Scientist: The target is a phosphopantetheine attachment site from Kibdelosporangium aridum: MDSIEDAVVRIVTKEAQEYTGGPVTMDTELGSGGLGLSSLGLIRVLVCIEDELDADFDDEQVMSANIRTVRDIVSIARDCAGSLS

The starting binder is a nanobody: QVQLQESGGGLVQAGGSLRLSCAASGSIDSSNAMGWYRQAPGKEREFVAGISSGGSTLYADSVKGRFTISRDNAKNTVYLQMNSLKPEDTAVYYCAVSELRRVTKRAFLPGLMAYWGQGTQVTVSS

Computed backbone of the complex, before any changes:
């Protein structure tokens, strides 16, 4: 995994402390069918990622993205970080 | 594991000034952002001001131009200079510490703050 993926997985895993369903992957669902994150939990994940990457997530992109999986968060983080590598 | 101690509250006449201080002790990371909130009777706690360790600041519109937040990173202490006080500034003022470094509106939602002080009363009379 690249550095953005590593950061996202680490932060999501930390927020989902009660999760025991095995390795967190890009396809892992964030909500009740997966990690069980609440709406505040998702906001905390996004804020932690912004803080670690020094990035500003676009509110309209986040609202429209239908964030369901770890991959969805990684996509938003990559767009905001502007990484070319 | 972090303890916050506010001081500097009191009674002041409208138009007057007060300076609040908040010292953080325990297992605090000096890179964490700090801030002030207030709660008037019968109202929800509201954001007042926040500051990063690098000096970036954010203010609520209602206090902008009148209040100044500052910090001493070596002492893990945050200050709030309150000038041109109005009766509507009357509230219990709370110090808070974030687990995060940045000061943004999203990051300073009250539900995301890690540690809170006990509060200090500020009363502004006419």
């Amino acid at each position: 995994m690249d550095s953005i993926e590593d950061a996202v997985v680490r932060i999501v895993t930390k927020e989902a402390q009660e999760y025991t369903g095995g390795p967190v992957t890009m396809d892992t669902e964030l909500g009740s069918g997966g990690l069980g994150l609440s709406s505040l939990g998702l906001i905390r994940v996004l804020v932690c990622i912004e803080d670690e990457l020094d990035a500003d997530f676009d509110d309209e992109q986040v609202m429209s993205a239908n964030i369901r999986t770890v991959r969805d968060i990684v996509s938003i983080a990559r767009d905001c970080a502007g990484s070319l590598s | 594991q972090v303890q916050l101690q506010e001081s500097g509250g009191g009674l002041v006449q409208a138009g007057g000034s007060l300076r609040l201080s908040c010292a953080a002790s325990g297992s605090i990371d000096s890179s964490n952002a700090m801030g002030w909130y207030r709660q008037a009777p019968g109202k929800e706690r509201e954001f007042v001001a926040g500051i990063s360790s690098g000096g970036s600041t954010l203010y609520a519109d209602s206090v902008k131009g009148r209040f100044t937040i500052s910090r001493d990173n070596a002492k893990n202490t945050v200050y709030l200079q309150m000038n041109s006080l109005k009766p509507e500034d009357t509230a219990v003022y709370y110090c808070a510490v974030s687990e995060l470094r940045r000061v943004t509106k999203r990051a300073f939602l009250p539900g995301l703050m890690a540690y809170w002080g006990q509060g200090t009363q500020v009363t502004v009379s006419s």

Where do they meet?

Colleague: The binder's CDR3 loop lies across a helical patch of the target, with hydrophobic L40, I43 and V47 near R44 and the acidic E50, D51, D54, D56 and D59. Numbering is sequential along each chain; residues we discuss from 99 upward belong to the binder's CDR3, and lower ones to the target. Every structure and effect here is a computed prediction, not a measurement.

Scientist: Should R102Y bind worse than the starting design?

Colleague: Yes, it is predicted to be far worse. R102 forms salt bridges with D54 and D56 and hydrogen bonds to the backbone of E50 and A55. Tyrosine lacks the charge, which probably matters among these acids, and no reliable binding arrangement emerges.

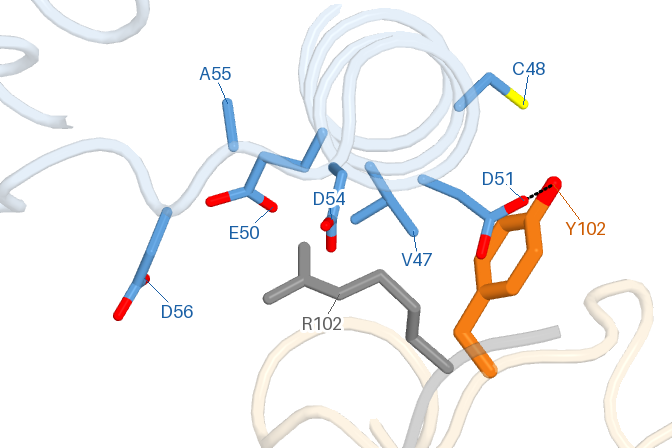
R102Y near target V47, E50, D51, D54 and D56, with the old side chain gray, the new one orange and target residues blue. In every panel, a dashed line is a polar contact in that particular model; the description keeps to bonds found in a majority of the models.

Scientist: Does R102K with L112S bind less well?

Colleague: Yes, far less well in the prediction, with no clear placement. Lysine keeps the charge but offers fewer hydrogen bonds, while serine removes the leucine resting on L40, R44 and V47. Either swap could be responsible.

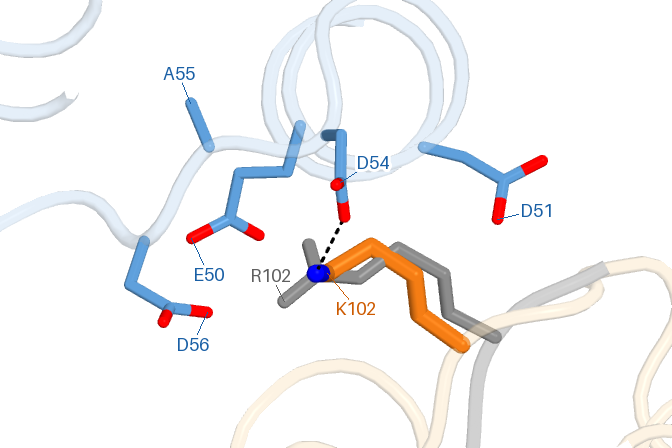
R102K beside target E50, D51, D54, A55 and D56.

Scientist: Does R106K with L109K gain or lose affinity?

Colleague: It loses predicted affinity. R106 pairs with E50 and D59 and lies against I43 and V47, while L109 touches I43. Lysine may suit neither role, but the variant's placement is too uncertain to say.

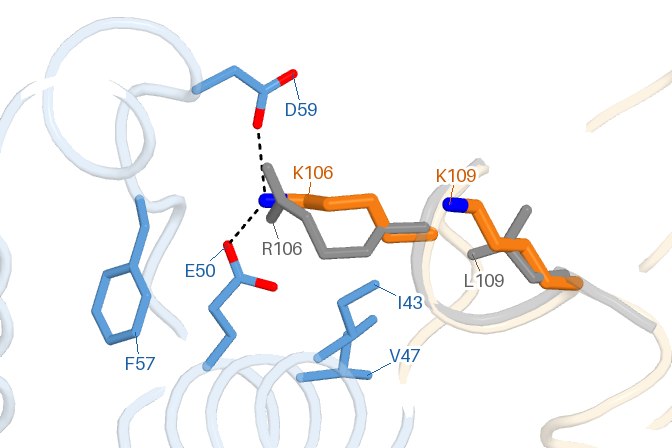
R106K and L109K near target I43, V47, E50 and D59.

Scientist: Does L100I reduce the binder's hold?

Colleague: No, the expected hold is about the same. Isoleucine keeps leucine's contacts with V47 and D51 but misses C48, and R102 loses some packing against D54. Those losses seem tolerable, and the starting design remains the running best.

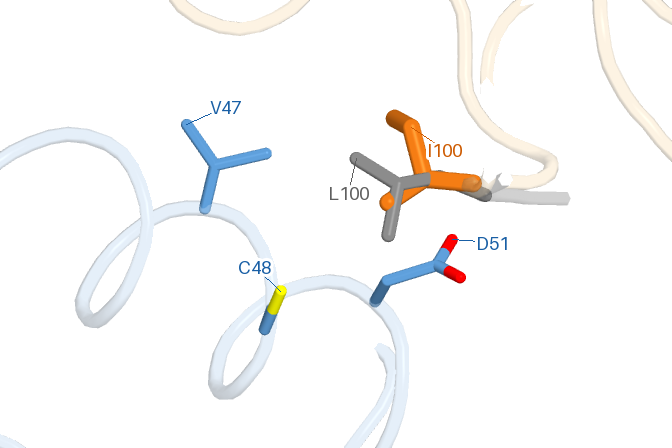
L100I beside target V47, C48 and D51.

Scientist: What is your estimate for T104N?

Colleague: It strengthens predicted binding and becomes the running best. Threonine has no consistent contact, whereas asparagine hydrogen bonds to E50 and D56, plausibly because its amide reaches farther. The binder's E99 also gains a salt bridge with R44, and R102 nestles against E50 and A55, although L100 and R101 give up some contacts with D51.

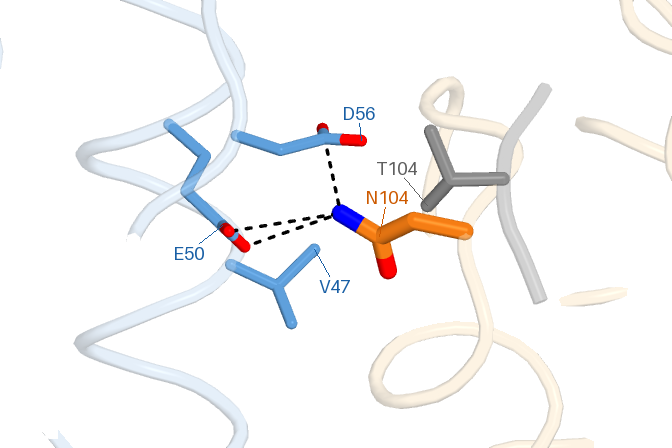
T104N near target V47, E50 and D56.

Scientist: How does R106K alone change binding?

Colleague: It sharply erodes predicted binding, leaving no dependable arrangement. In the running best, R106 bridges E50 and D59 and hydrogen bonds to the F57 backbone. Charge alone seems insufficient: arginine's broad guanidinium group can serve several partners more readily than lysine's single amine.

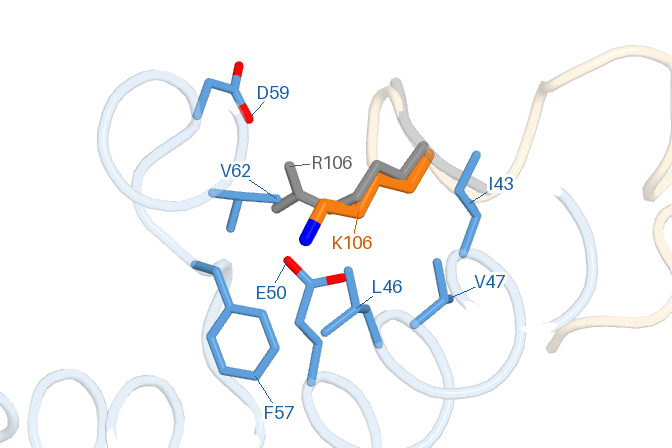
R106K overlaid on the earlier design's pose, near target I43, E50, F57 and D59.

Scientist: Should L100N bind worse than the running best?

Colleague: No, it should bind better, so it is carried forward with T104N. Both side chains touch V47, and the gains appear next door: R101 recovers a backbone hydrogen bond to D51 and leans against it, while R102 reaches V47. Asparagine may help the loop settle beside the acid.

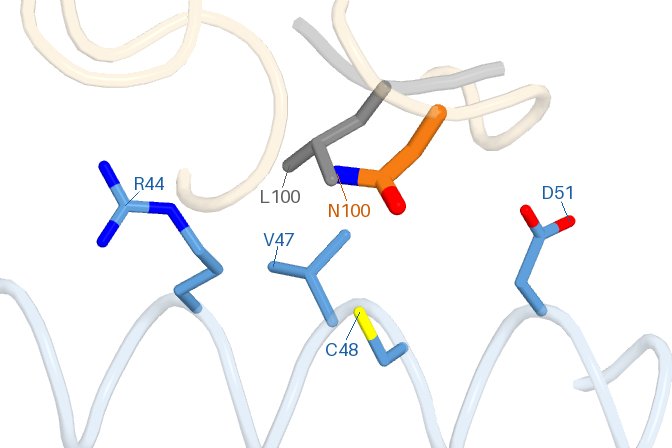
L100N near target R44, V47, C48 and D51.

Scientist: Does L112M bind less well?

Colleague: Yes, less well as modelled. Methionine touches the same L40, R44 and V47, but R101 loses its backbone bond to D51. Leucine's branched shape may seat the loop better, though the local contacts don't explain the difference.

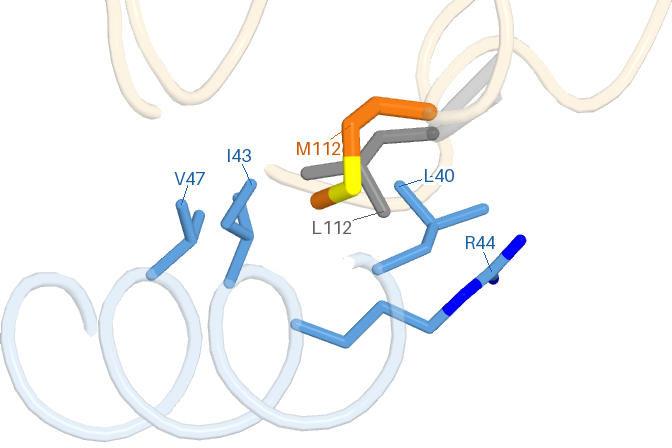
L112M beside target L40, I43, R44 and V47.

Scientist: Does R106G with G111A gain or lose affinity?

Colleague: It loses a great deal of predicted affinity and finds no convincing position. Glycine strips away the side chain linking E50, F57 and D59, while alanine adds a methyl where G111's backbone bonds to R44. Their effects can't be separated.

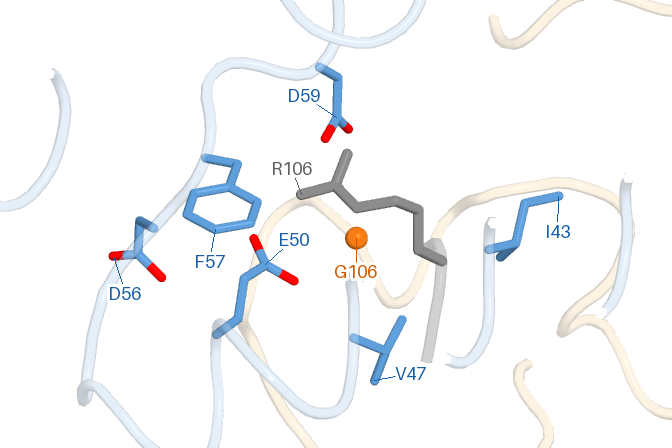
R106G near target I43, E50, F57 and D59.

Scientist: Does R106F reduce the hold?

Colleague: Yes, the computed hold is greatly reduced, and the placement is unresolved. Phenylalanine could in principle cover I43 as arginine does, but it cannot form salt bridges. Bulk apparently can't replace that polar network.

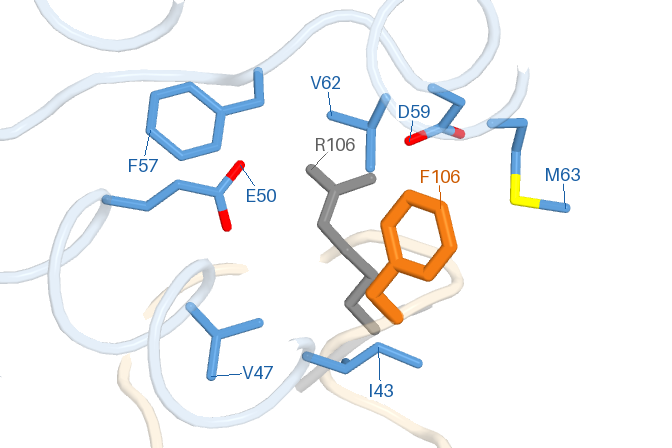
R106F near target I43, V47, E50, F57 and D59.

Scientist: What is your estimate for N100H with G111S?

Colleague: Predicted binding is roughly preserved, so the running best stands. Histidine keeps V47, adds C48 and hydrogen bonds to D51. Serine touches L40 but lacks glycine's backbone bond to R44. The gains and losses may cancel.

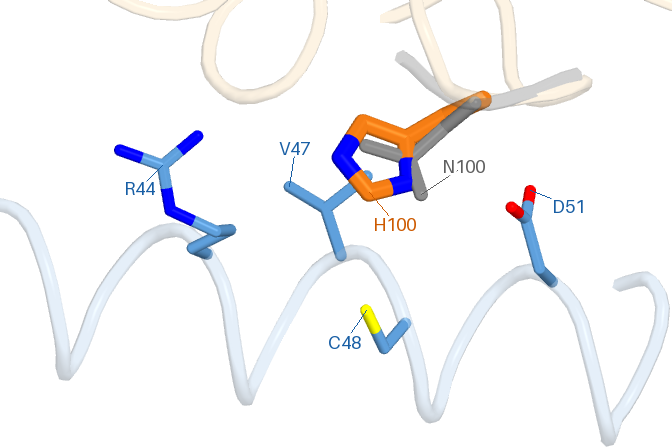
N100H beside target R44, V47, C48 and D51.

Scientist: How does R106Y with G111F change binding?

Colleague: It severely erodes modelled binding, with no trustworthy arrangement. Tyrosine cannot supply the charge for E50 and D59, and phenylalanine may crowd the backbone's approach to R44. Both could contribute.

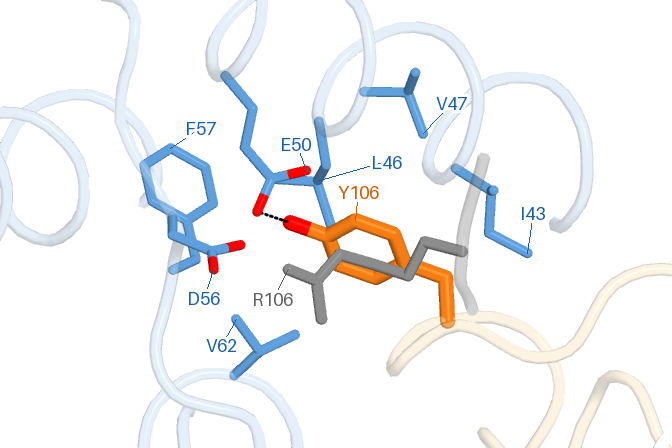
R106Y near target I43, V47, E50, D56 and F57.

Scientist: Should N100V bind worse?

Colleague: Yes, it should be worse than the running best. Valine adds C48 and D51 to the V47 contact, but R102 and A107 slip off V47, and G111 loses its bond to R44. A local gain seems to cost the rest of the loop its fit.

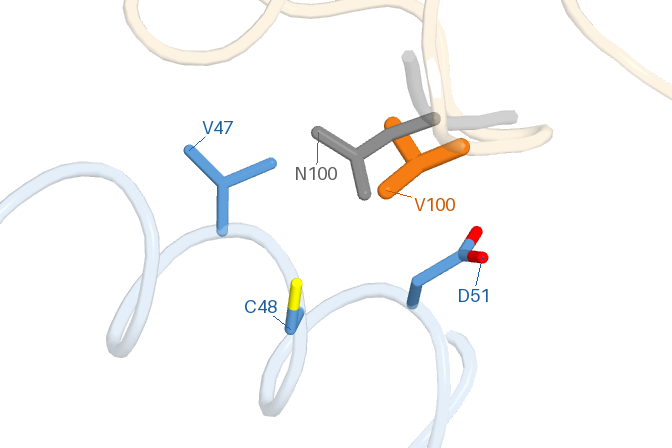
N100V beside target V47, C48 and D51.

Scientist: Does N100D with L112G bind less well?

Colleague: Yes, far less well by prediction. The binder sits differently, and neither position keeps a consistent contact. Aspartate may be repelled by D51, and glycine removes the side chain covering L40, R44 and V47, so the cause is ambiguous.

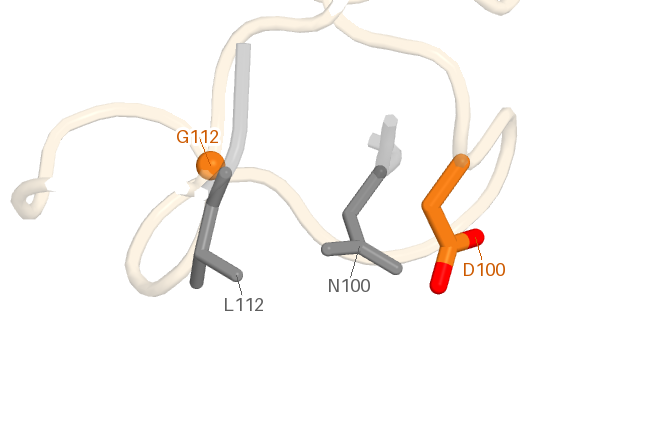
L112G and N100D, with the old binder overlaid on the new pose and no target residue near enough to draw.

Scientist: Does N104H gain or lose affinity?

Colleague: It loses much of its predicted affinity. Histidine still touches D56, but the hydrogen bonds to E50 and D56 vanish, and R106 takes up contact with V47 as R102 leaves it. The ring probably can't reproduce the amide's geometry.

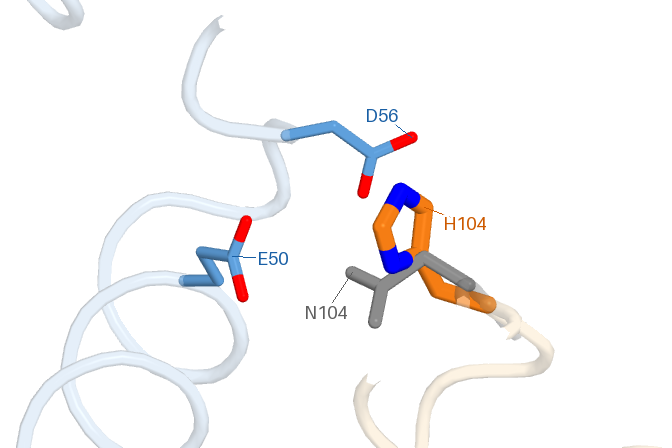
N104H beside target E50 and D56.

Scientist: Does R101M with F108M reduce the hold?

Colleague: No, the predicted hold becomes firmer, making this the running best. M101 gives up arginine's salt bridge with D51 but keeps the packing and backbone bond, so that charge appears dispensable. Neither residue at 108 consistently touches the target. The contacts don't explain the gain, and neither swap can be credited alone.

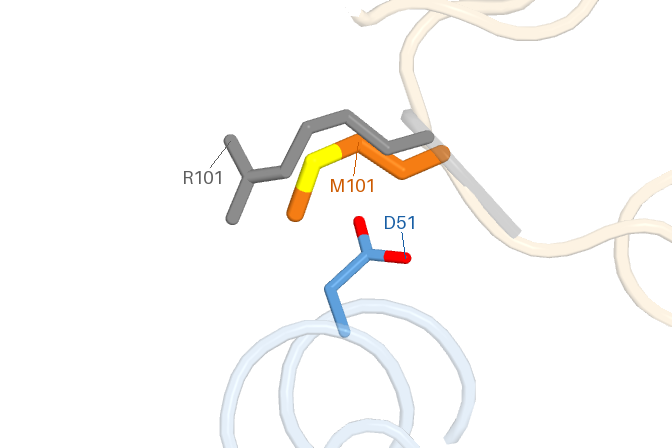
R101M beside target D51.

Scientist: What is your estimate for R106S?

Colleague: It greatly weakens predicted binding. Serine only grazes I43 and V47, and seems too short to reach E50, F57 or D59. R102 also loses V47, and N104 no longer rests on D56.

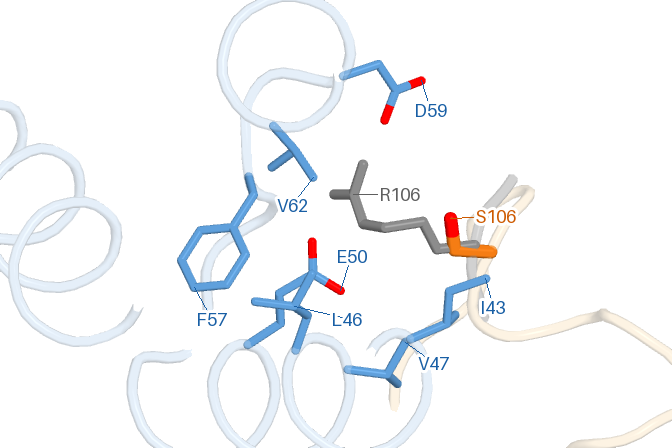
R106S near target I43, V47, E50, F57 and D59.

Scientist: Which design is best overall?

Colleague: The one carrying L100N, R101M, T104N and F108M, predicted to bind far better than the start: QVQLQESGGGLVQAGGSLRLSCAASGSIDSSNAMGWYRQAPGKEREFVAGISSGGSTLYADSVKGRFTISRDNAKNTVYLQMNSLKPEDTAVYYCAVSENMRVNKRAMLPGLMAYWGQGTQVTVSS

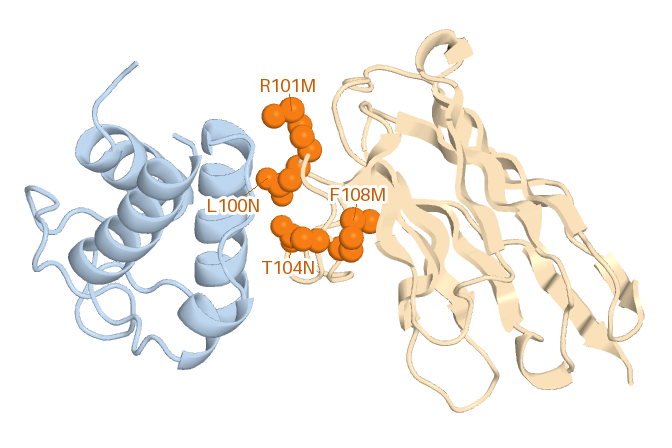
The final complex, with the target pale blue, the binder pale orange and the changed side chains as orange spheres.

Scientist: So what does this target want from a binder?

Colleague: The predictions favor arginines at 102, for D54 and D56, and at 106, for E50, D59 and the F57 backbone. Between them, asparagine at 104 hydrogen bonds to E50 and D56. Leucine at 112 covers L40, R44 and V47, supported by A107 on V47, L109 on I43 and E99 pairing with R44.

Beside D51, they favor asparagine at 100 over the aliphatic residues tried, while 101 can bond through its backbone without a charge. They argue against replacing either key arginine, even R106 with lysine, and against histidine at 104, valine at 100 or methionine at 112. Aspartate at 100, bulk at 111 and small residues at 112 look risky too, but appear only in paired swaps.